# Shaping a minibinder for Bridging integrator 3

The starting design is an 83-residue minibinder, two helices joined by a loop, that lies along the helices of its target, Bridging integrator 3. All structures and binding outcomes here are computed predictions, not laboratory measurements.

Target: MSWIPFKIGQPKKQIVPKTVERDFEREYGKLQQLEEQTKRLQKDMKKSTDADLAMSKSAVKISLDLLSNPLCEQDQDFLNMVTALDMAMKRMDAFNQEKVNQIQKTVIEPLKRFGSVFPSLNMAVKRREQALQDYRRLQAKVEKYEEKEKTGPVLAKLHQGPILRPEKSCDLCRKTSRPRTSSSWMRCHGSTAAALTTSSPALSP

Starting design: MKLEELIELVIELFEVDKKLLKAQVRLFRRFEKRVEDGDPPDSDDEDEDEEDFKEIKKLLKLNSKLSSKILDILKEEEEEAES

This is the structural model for those sequences.
Amino acid sequence: MSWIPFKIGQPKKQIVPKTVERDFEREYGKLQQLEEQTKRLQKDMKKSTDADLAMSKSAVKISLDLLSNPLCEQDQDFLNMVTALDMAMKRMDAFNQEKVNQIQKTVIEPLKRFGSVFPSLNMAVKRREQALQDYRRLQAKVEKYEEKEKTGPVLAKLHQGPILRPEKSCDLCRKTSRPRTSSSWMRCHGSTAAALTTSSPALSP
Amino acid sequence: MKLEELIELVIELFEVDKKLLKAQVRLFRRFEKRVEDGDPPDSDDEDEDEEDFKEIKKLLKLNSKLSSKILDILKEEEEEAES
Repeated sequence: MSWIPFKIGQPKKQIVPKTVERDFEREYGKLQQLEEQTKRLQKDMKKSTDADLAMSKSAVKISLDLLSNPLCEQDQDFLNMVTALDMAMKRMDAFNQEKVNQIQKTVIEPLKRFGSVFPSLNMAVKRREQALQDYRRLQAKVEKYEEKEKTGPVLAKLHQGPILRPEKSCDLCRKTSRPRTSSSWMRCHGSTAAALTTSSPALSP
Repeated sequence: MKLEELIELVIELFEVDKKLLKAQVRLFRRFEKRVEDGDPPDSDDEDEDEEDFKEIKKLLKLNSKLSSKILDILKEEEEEAES
């Protein structure tokens, strides 16, 4: 594999290259933006649908109260006006109920499912960052012991070889800490995105 | 007289709701595409998202104003009919 062992000229460099760290930070930033957008979309869609239902329900109640007014028996013009008003309010309420039902099924429920994956993803990122910290602590320990061995004639702590083998610690941490692209995380949850896509054309009233 | 005003307000409310739904769907489709492609948002995408959120907020506010007007007029008619 590498031409030179660790202790001579082999770079003891970062096991995780800086380009991989930058790619991970960019991908994690995208996930954080998606999480925030999901929360904002869900909140705004729910606020919109709640307001529609509350308004039309109140309007129907008022028109029903007007139909109960004794003037409906005494004044034909009043009865005609209130009857037309009641029909319009009931029609507005029926439209709002169908619109909300469709939005609930085709947008809000999929957004909730998509949003429920972010806690798991955030925990995985935290585990990755913890493993990277642990790995870097171990790498720094190994470098410190190797430099002390290199200056060996000095007060050498010449017990046998460092317990920490950089290749083994590095490989284990690297395997655990290796960043995942956001596309692999998105593929795990692609069924949610597919449901959202197929739902959009069905929103036509 | 008040019936004509109510009908005009209801028509205006439907137009606001139509614009609101269009903005919400536009933002949702951009979100879907972002998720499916795995592409990072650039600064133009972020600006478009924020413009859509601002439009949604403005339209929700207008929806609330029109809804309140309709309910106020309905309540006023109810009170006049009871006196």

Binder helix 1 sets F14 against target M92 and F95, and F28 and F31 against a greasy patch including target L111 and F114. Helix 2 rests L71 and L74 around target A59. Binder D17 forms a salt bridge with target K99.

## 1. Positions 36 and 70

Problem: What do E to F at position 36 (helix 1) and I to D at position 70 (helix 2) do?

Solution: The variant is predicted to bind far worse. Binder E36 only grazed target A193 and T197, and I70 had no stable partner. The variant cannot be placed reliably, so contacts do not explain the drop.

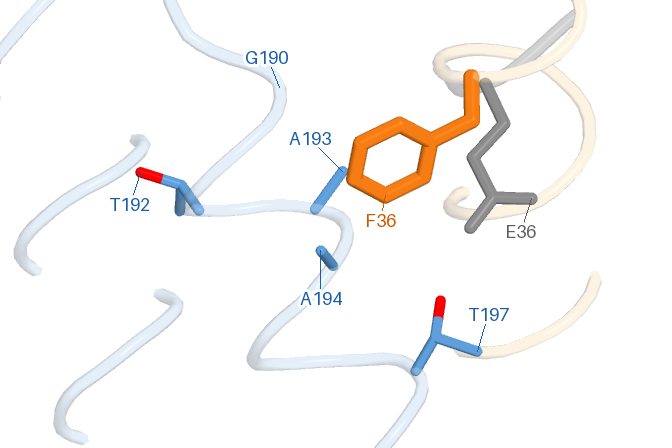
E to F at position 36, overlaid on the earlier pose near target A193 and T197, with the old side chain gray, the new orange and target residues blue. Only one of the repeated predictions is pictured each time, with dashes for its possible hydrogen bonds; the description keeps to bonds found in a majority of the models.

## 2. Position 14

Problem: How does F to V at position 14, in helix 1, fare?

Solution: It is far less likely to bind, by the model. Binder F14 leaned on target M92 and F95, and with valine no dependable pose emerges. The smaller side chain probably cannot cover that hydrophobic patch.

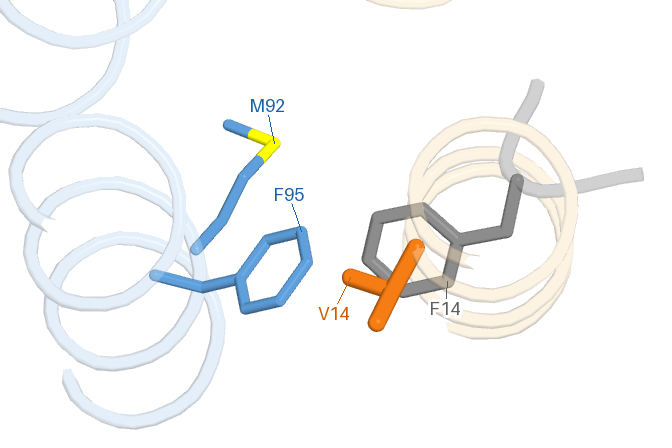
F to V at position 14, beside target M92 and F95.

## 3. Positions 13, 25, 58 and 78

Problem: What follows from L to Y at position 13, V to G at position 25, K to A at position 58 and E to Y at position 78?

Solution: The variant is predicted to bind better and becomes the working design. In helix 1, L13 only brushed target M55 and M92, while Y13 rests on both and hydrogen-bonds to target D52 and N96. In helix 2, Y78 removes a negative charge beside target D65 and lies against target I62, D65 and L66. Binder G25 and A58 make no lasting contact, so the tyrosines are plausible contributors, though neither is isolated.

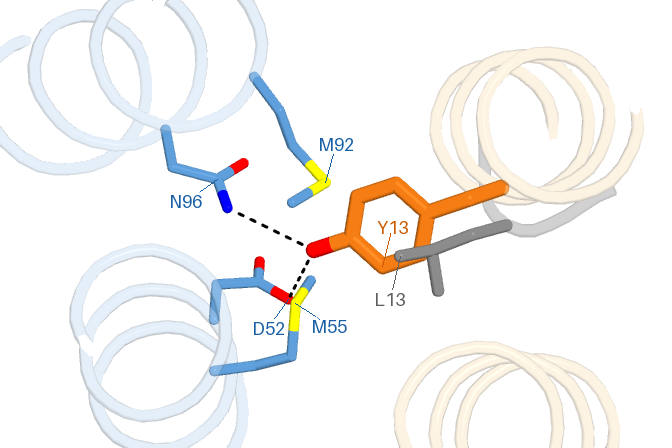
L to Y at position 13, among target D52, M55, M92 and N96.

## 4. Positions 32 and 82

Problem: What about E to I at position 32 (helix 1) with E to L at position 82 (helix 2)?

Solution: This is expected to be a far weaker binder. Binder E32 had no consistent partner in the working design, and E82 just reached target N69. The variant has no trustworthy pose, leaving the cause unclear.

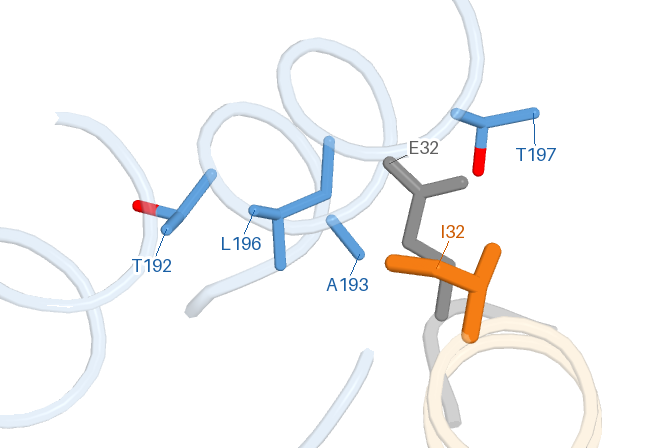
E to I at position 32, near target L196 and T197.

## 5. Positions 13 and 32

Problem: What happens with Y to V at position 13 and E to W at position 32, both in helix 1?

Solution: The pair is inferior by the score. V13 loses all the tyrosine's contacts, including both hydrogen bonds. The binder adopts a different pose, with the previously free position 32 meeting target L66. Losing Y13 may remove an anchor, but either substitution could be responsible.

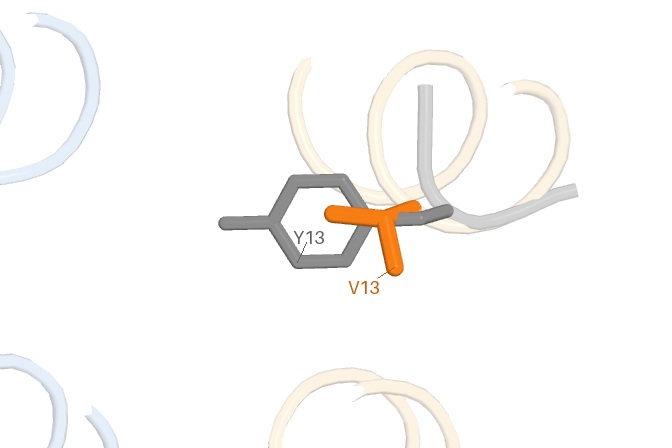
Y to V at position 13, with the old binder overlaid on the new pose.

## 6. Position 48

Problem: What does E to A at position 48, in helix 2, do?

Solution: The variant is more likely to bind, by the model, and A48 is kept. Neither side chain holds a contact with the target, so the interface offers no explanation.

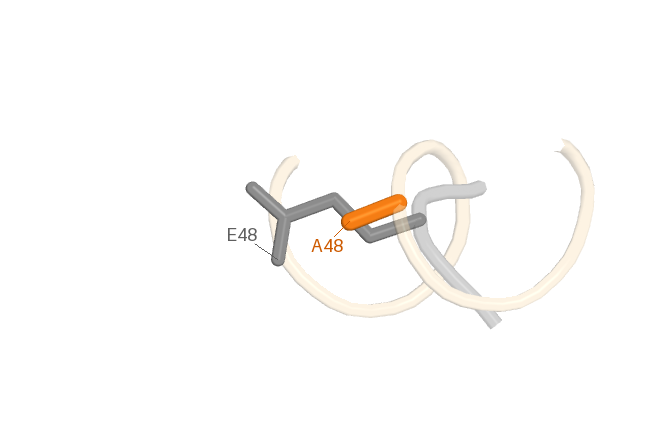
E to A at position 48, with the old binder overlaid on the new pose.

## 7. Positions 37 and 71

Problem: How do D to E at position 37 (helix 1) and L to F at position 71 (helix 2) fare?

Solution: The variant is predicted to bind far worse. Binder position 37 trades glancing contacts around target W185 for a backbone hydrogen bond to target R187. F71 keeps target M55, S58 and A59 and adds I62, but binder Y13 loses target M55. The ring may crowd this site, though its effect is not isolated.

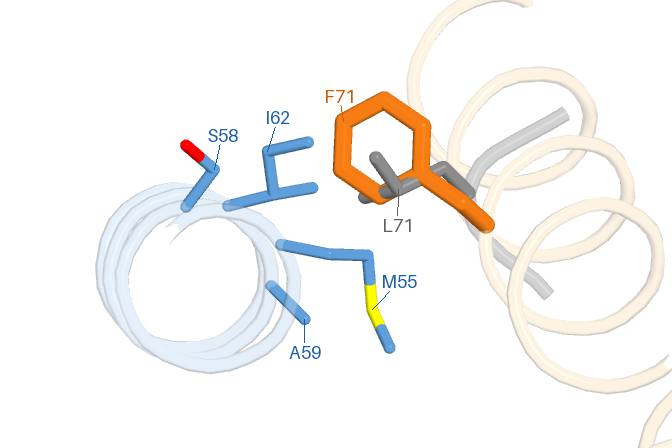
L to F at position 71, beside target M55, S58, A59 and I62.

## 8. Positions 32 and 82

Problem: What about E to D at position 32 with E to N at position 82?

Solution: This is expected to be a stronger binder, and both substitutions carry forward. Two faint contacts become definite: D32 forms a salt bridge with target R113, and N82 hydrogen-bonds to target N69. In the shifted pose, D32 also meets target L196 and binder F28 gains target P110. The shorter side chains may position their polar groups better.

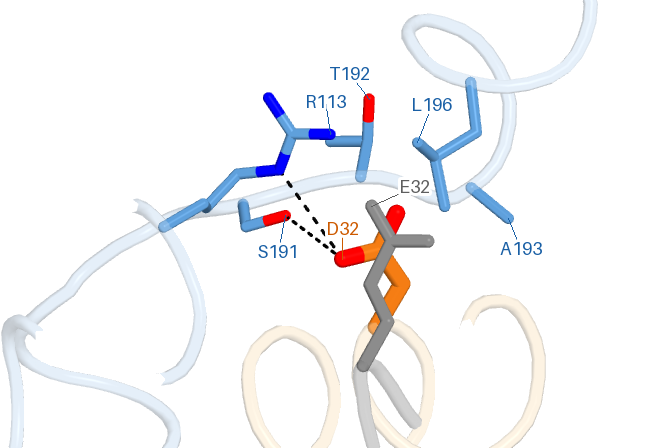
E to D at position 32, near target R113 and L196.

## 9. Positions 11, 39, 46 and 67

Problem: What follows from I to D at position 11, D to T at position 39, E to N at position 46 and S to A at position 67?

Solution: Predicted binding is about the same, so the working design stays. In helix 2, N46 gives up a salt bridge to target K30 but escapes the like charge of target E27, which may balance out. A67 touches target M55 as serine did. D11 in helix 1 only skims target R91, and loop position 39 remains free. The pose shifts, and binder N63 loses its hydrogen bond to target D52.

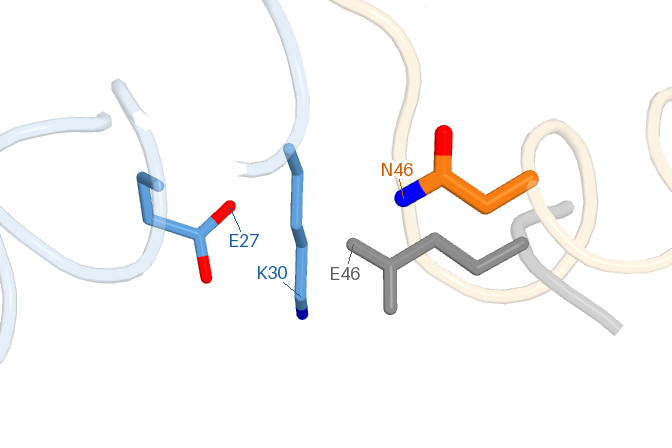
E to N at position 46, beside target E27 and K30.

## 10. Positions 46 and 57

Problem: What do E to W at position 46 and K to Y at position 57, both in helix 2, do?

Solution: The variant is superior by the score and becomes the working design. W46 exchanges glutamate's mixed charge interactions for contact with target K30, L31 and L34. Where K57 had no regular partner, Y57 lies against target L41 and hydrogen-bonds to target D44. The pose shifts, bringing binder R34 onto target F114. Together the rings probably bury more nonpolar surface.

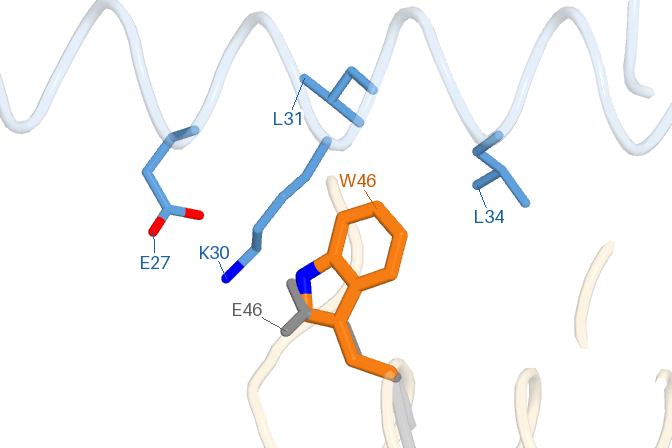
E to W at position 46, beside target E27, K30, L31 and L34.

## 11. Position 67

Problem: How does S to R at position 67, in helix 2, fare?

Solution: It is about as likely to bind, by the model, and is not kept. R67 retains serine's contact with target M55, reaches target A51, and adds a hydrogen bond to target S48 and a salt bridge to target D52. The cost of immobilizing arginine and stripping its water may offset these gains.

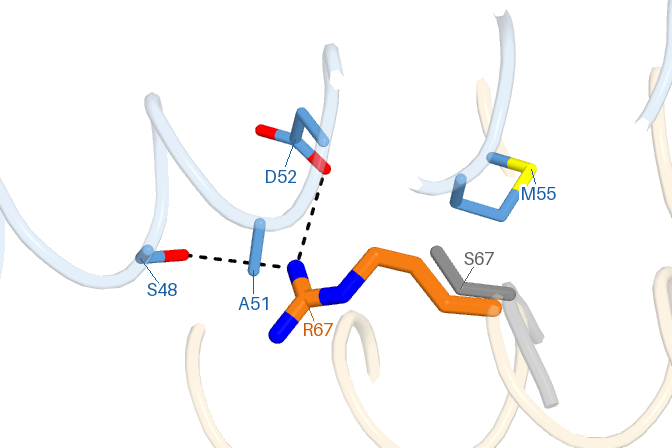
S to R at position 67, among target S48, A51, D52 and M55.

## 12. Positions 31, 46, 57 and 81

Problem: What happens with F to M at position 31, W to E at position 46, Y to K at position 57 and A to I at position 81?

Solution: The variant is predicted to bind worse. E46 regains its salt bridge but again faces target E27, and K57 loses the hydrogen bond to target D44. In helix 1, M31 swaps target L34 for P110. Near the end of helix 2, I81 gains target L66 but loses the backbone bond to target N69. Undoing the aromatic pair at 46 and 57 likely contributes.

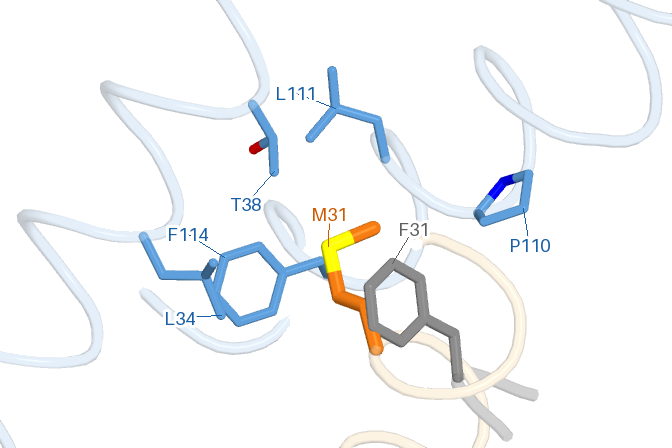
F to M at position 31, near target L34, P110, L111 and F114.

## 13. Positions 14 and 67

Problem: What about F to I at position 14 with S to Y at position 67?

Solution: This is expected to be a weaker binder. I14 keeps target F95 but loses R91 and M92. Y67 retains target M55 and adds a hydrogen bond to the backbone of target A51. Given the valine result, losing F14 is the likelier cause.

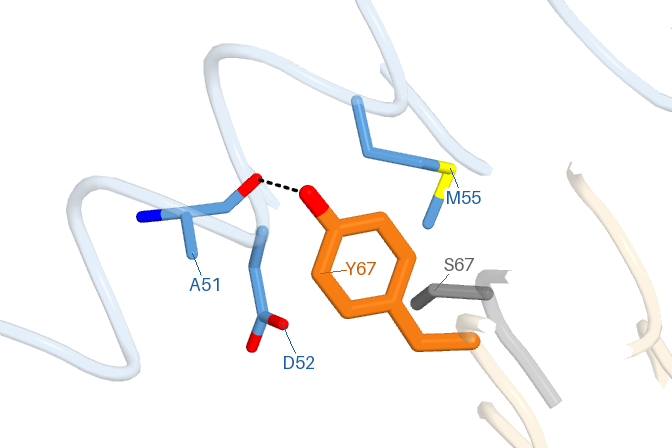
S to Y at position 67, beside target A51, D52 and M55.

## 14. Position 27

Problem: What does L to R at position 27, in helix 1, do?

Solution: The variant is less likely to bind, by the model. Leucine grazed target L41, and arginine adds only marginal contacts. However, the pose shifts: binder Q24 loses target M45 and T106, and binder F31 loses target L111. A long, charged side chain may unsettle this largely nonpolar neighborhood.

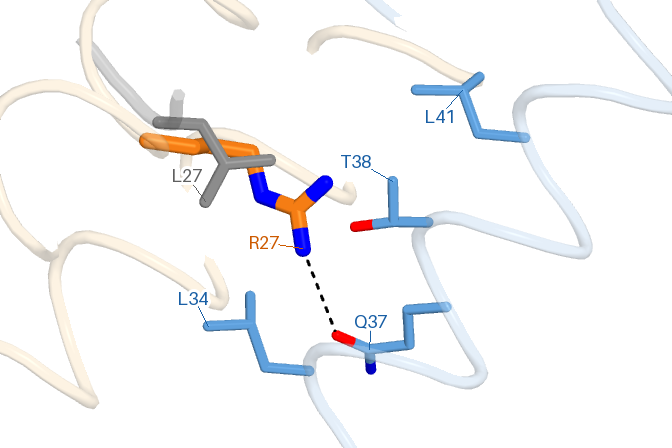
L to R at position 27, near target L34, Q37 and L41, with the old binder overlaid on the new pose.

## 15. Positions 14, 27, 49 and 56

Problem: What follows from F to W at position 14, L to Q at position 27, D to Y at position 49 and I to V at position 56?

Solution: The combination is inferior by the score. In helix 2, Y49 and V56 firm up light contacts with target L34 and L41, respectively. W14 loses target M92, while Q27 stays peripheral. The pose shifts, again breaking binder Q24's bond to target T106 and binder F31's contact with target L111. These losses may outweigh the gains, but no single substitution can be blamed.

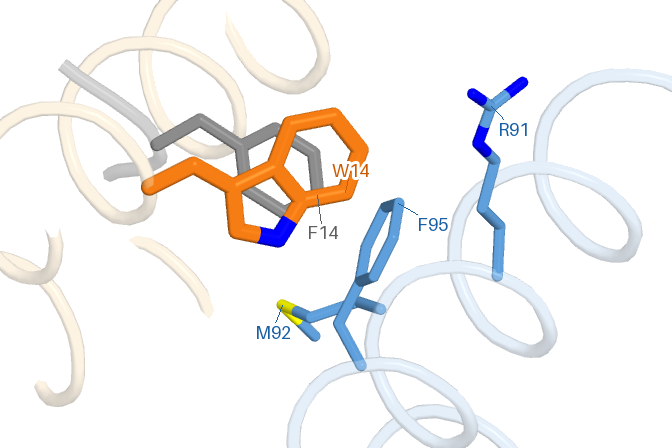
F to W at position 14, beside target R91, M92 and F95.

## What this target wants

The best design comes from variant 10 and is predicted to bind far better than the start, with a confidently modelled interface. It carries Y13, G25, D32, W46, A48, Y57, A58, Y78 and N82.

Final design: MKLEELIELVIEYFEVDKKLLKAQGRLFRRFDKRVEDGDPPDSDDWDADEEDFKEIYALLKLNSKLSSKILDILKEEYEEANS

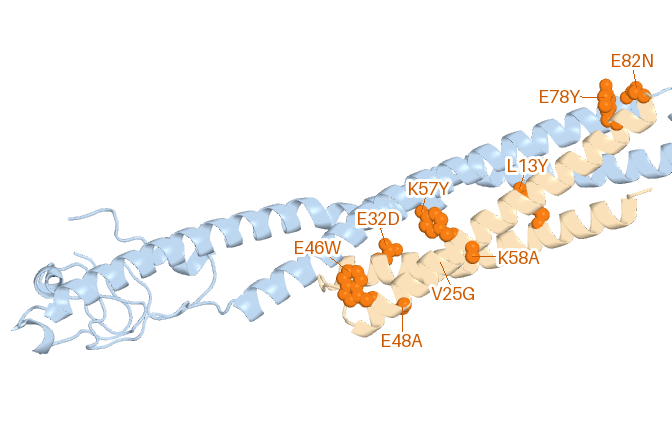
The final complex, with the target pale blue, the binder pale orange and side chains that differ from the start as orange spheres.

The predictions favor a long hydrophobic face: phenylalanine at binder position 14 against target M92 and F95, binder F28 and F31 around target L111, and leucines at binder 71 and 74 near target A59. Tyrosines at binder 13, 57 and 78 appear to suit places where greasy target residues adjoin an aspartate, and tryptophan at 46 covers target L31 and L34, though each arrived with other substitutions. Binder D17 and D32 supply acidic partners for target K99 and R113.

The predictions disfavor valine at binder position 14 and arginine at 27. With less certainty, they also argue against other replacements of F14, losing Y13, enlarging L71, acid at 70 and hydrophobic residues at 32. Extra contacts alone are not enough, as arginine at 67 adds several without improving predicted binding.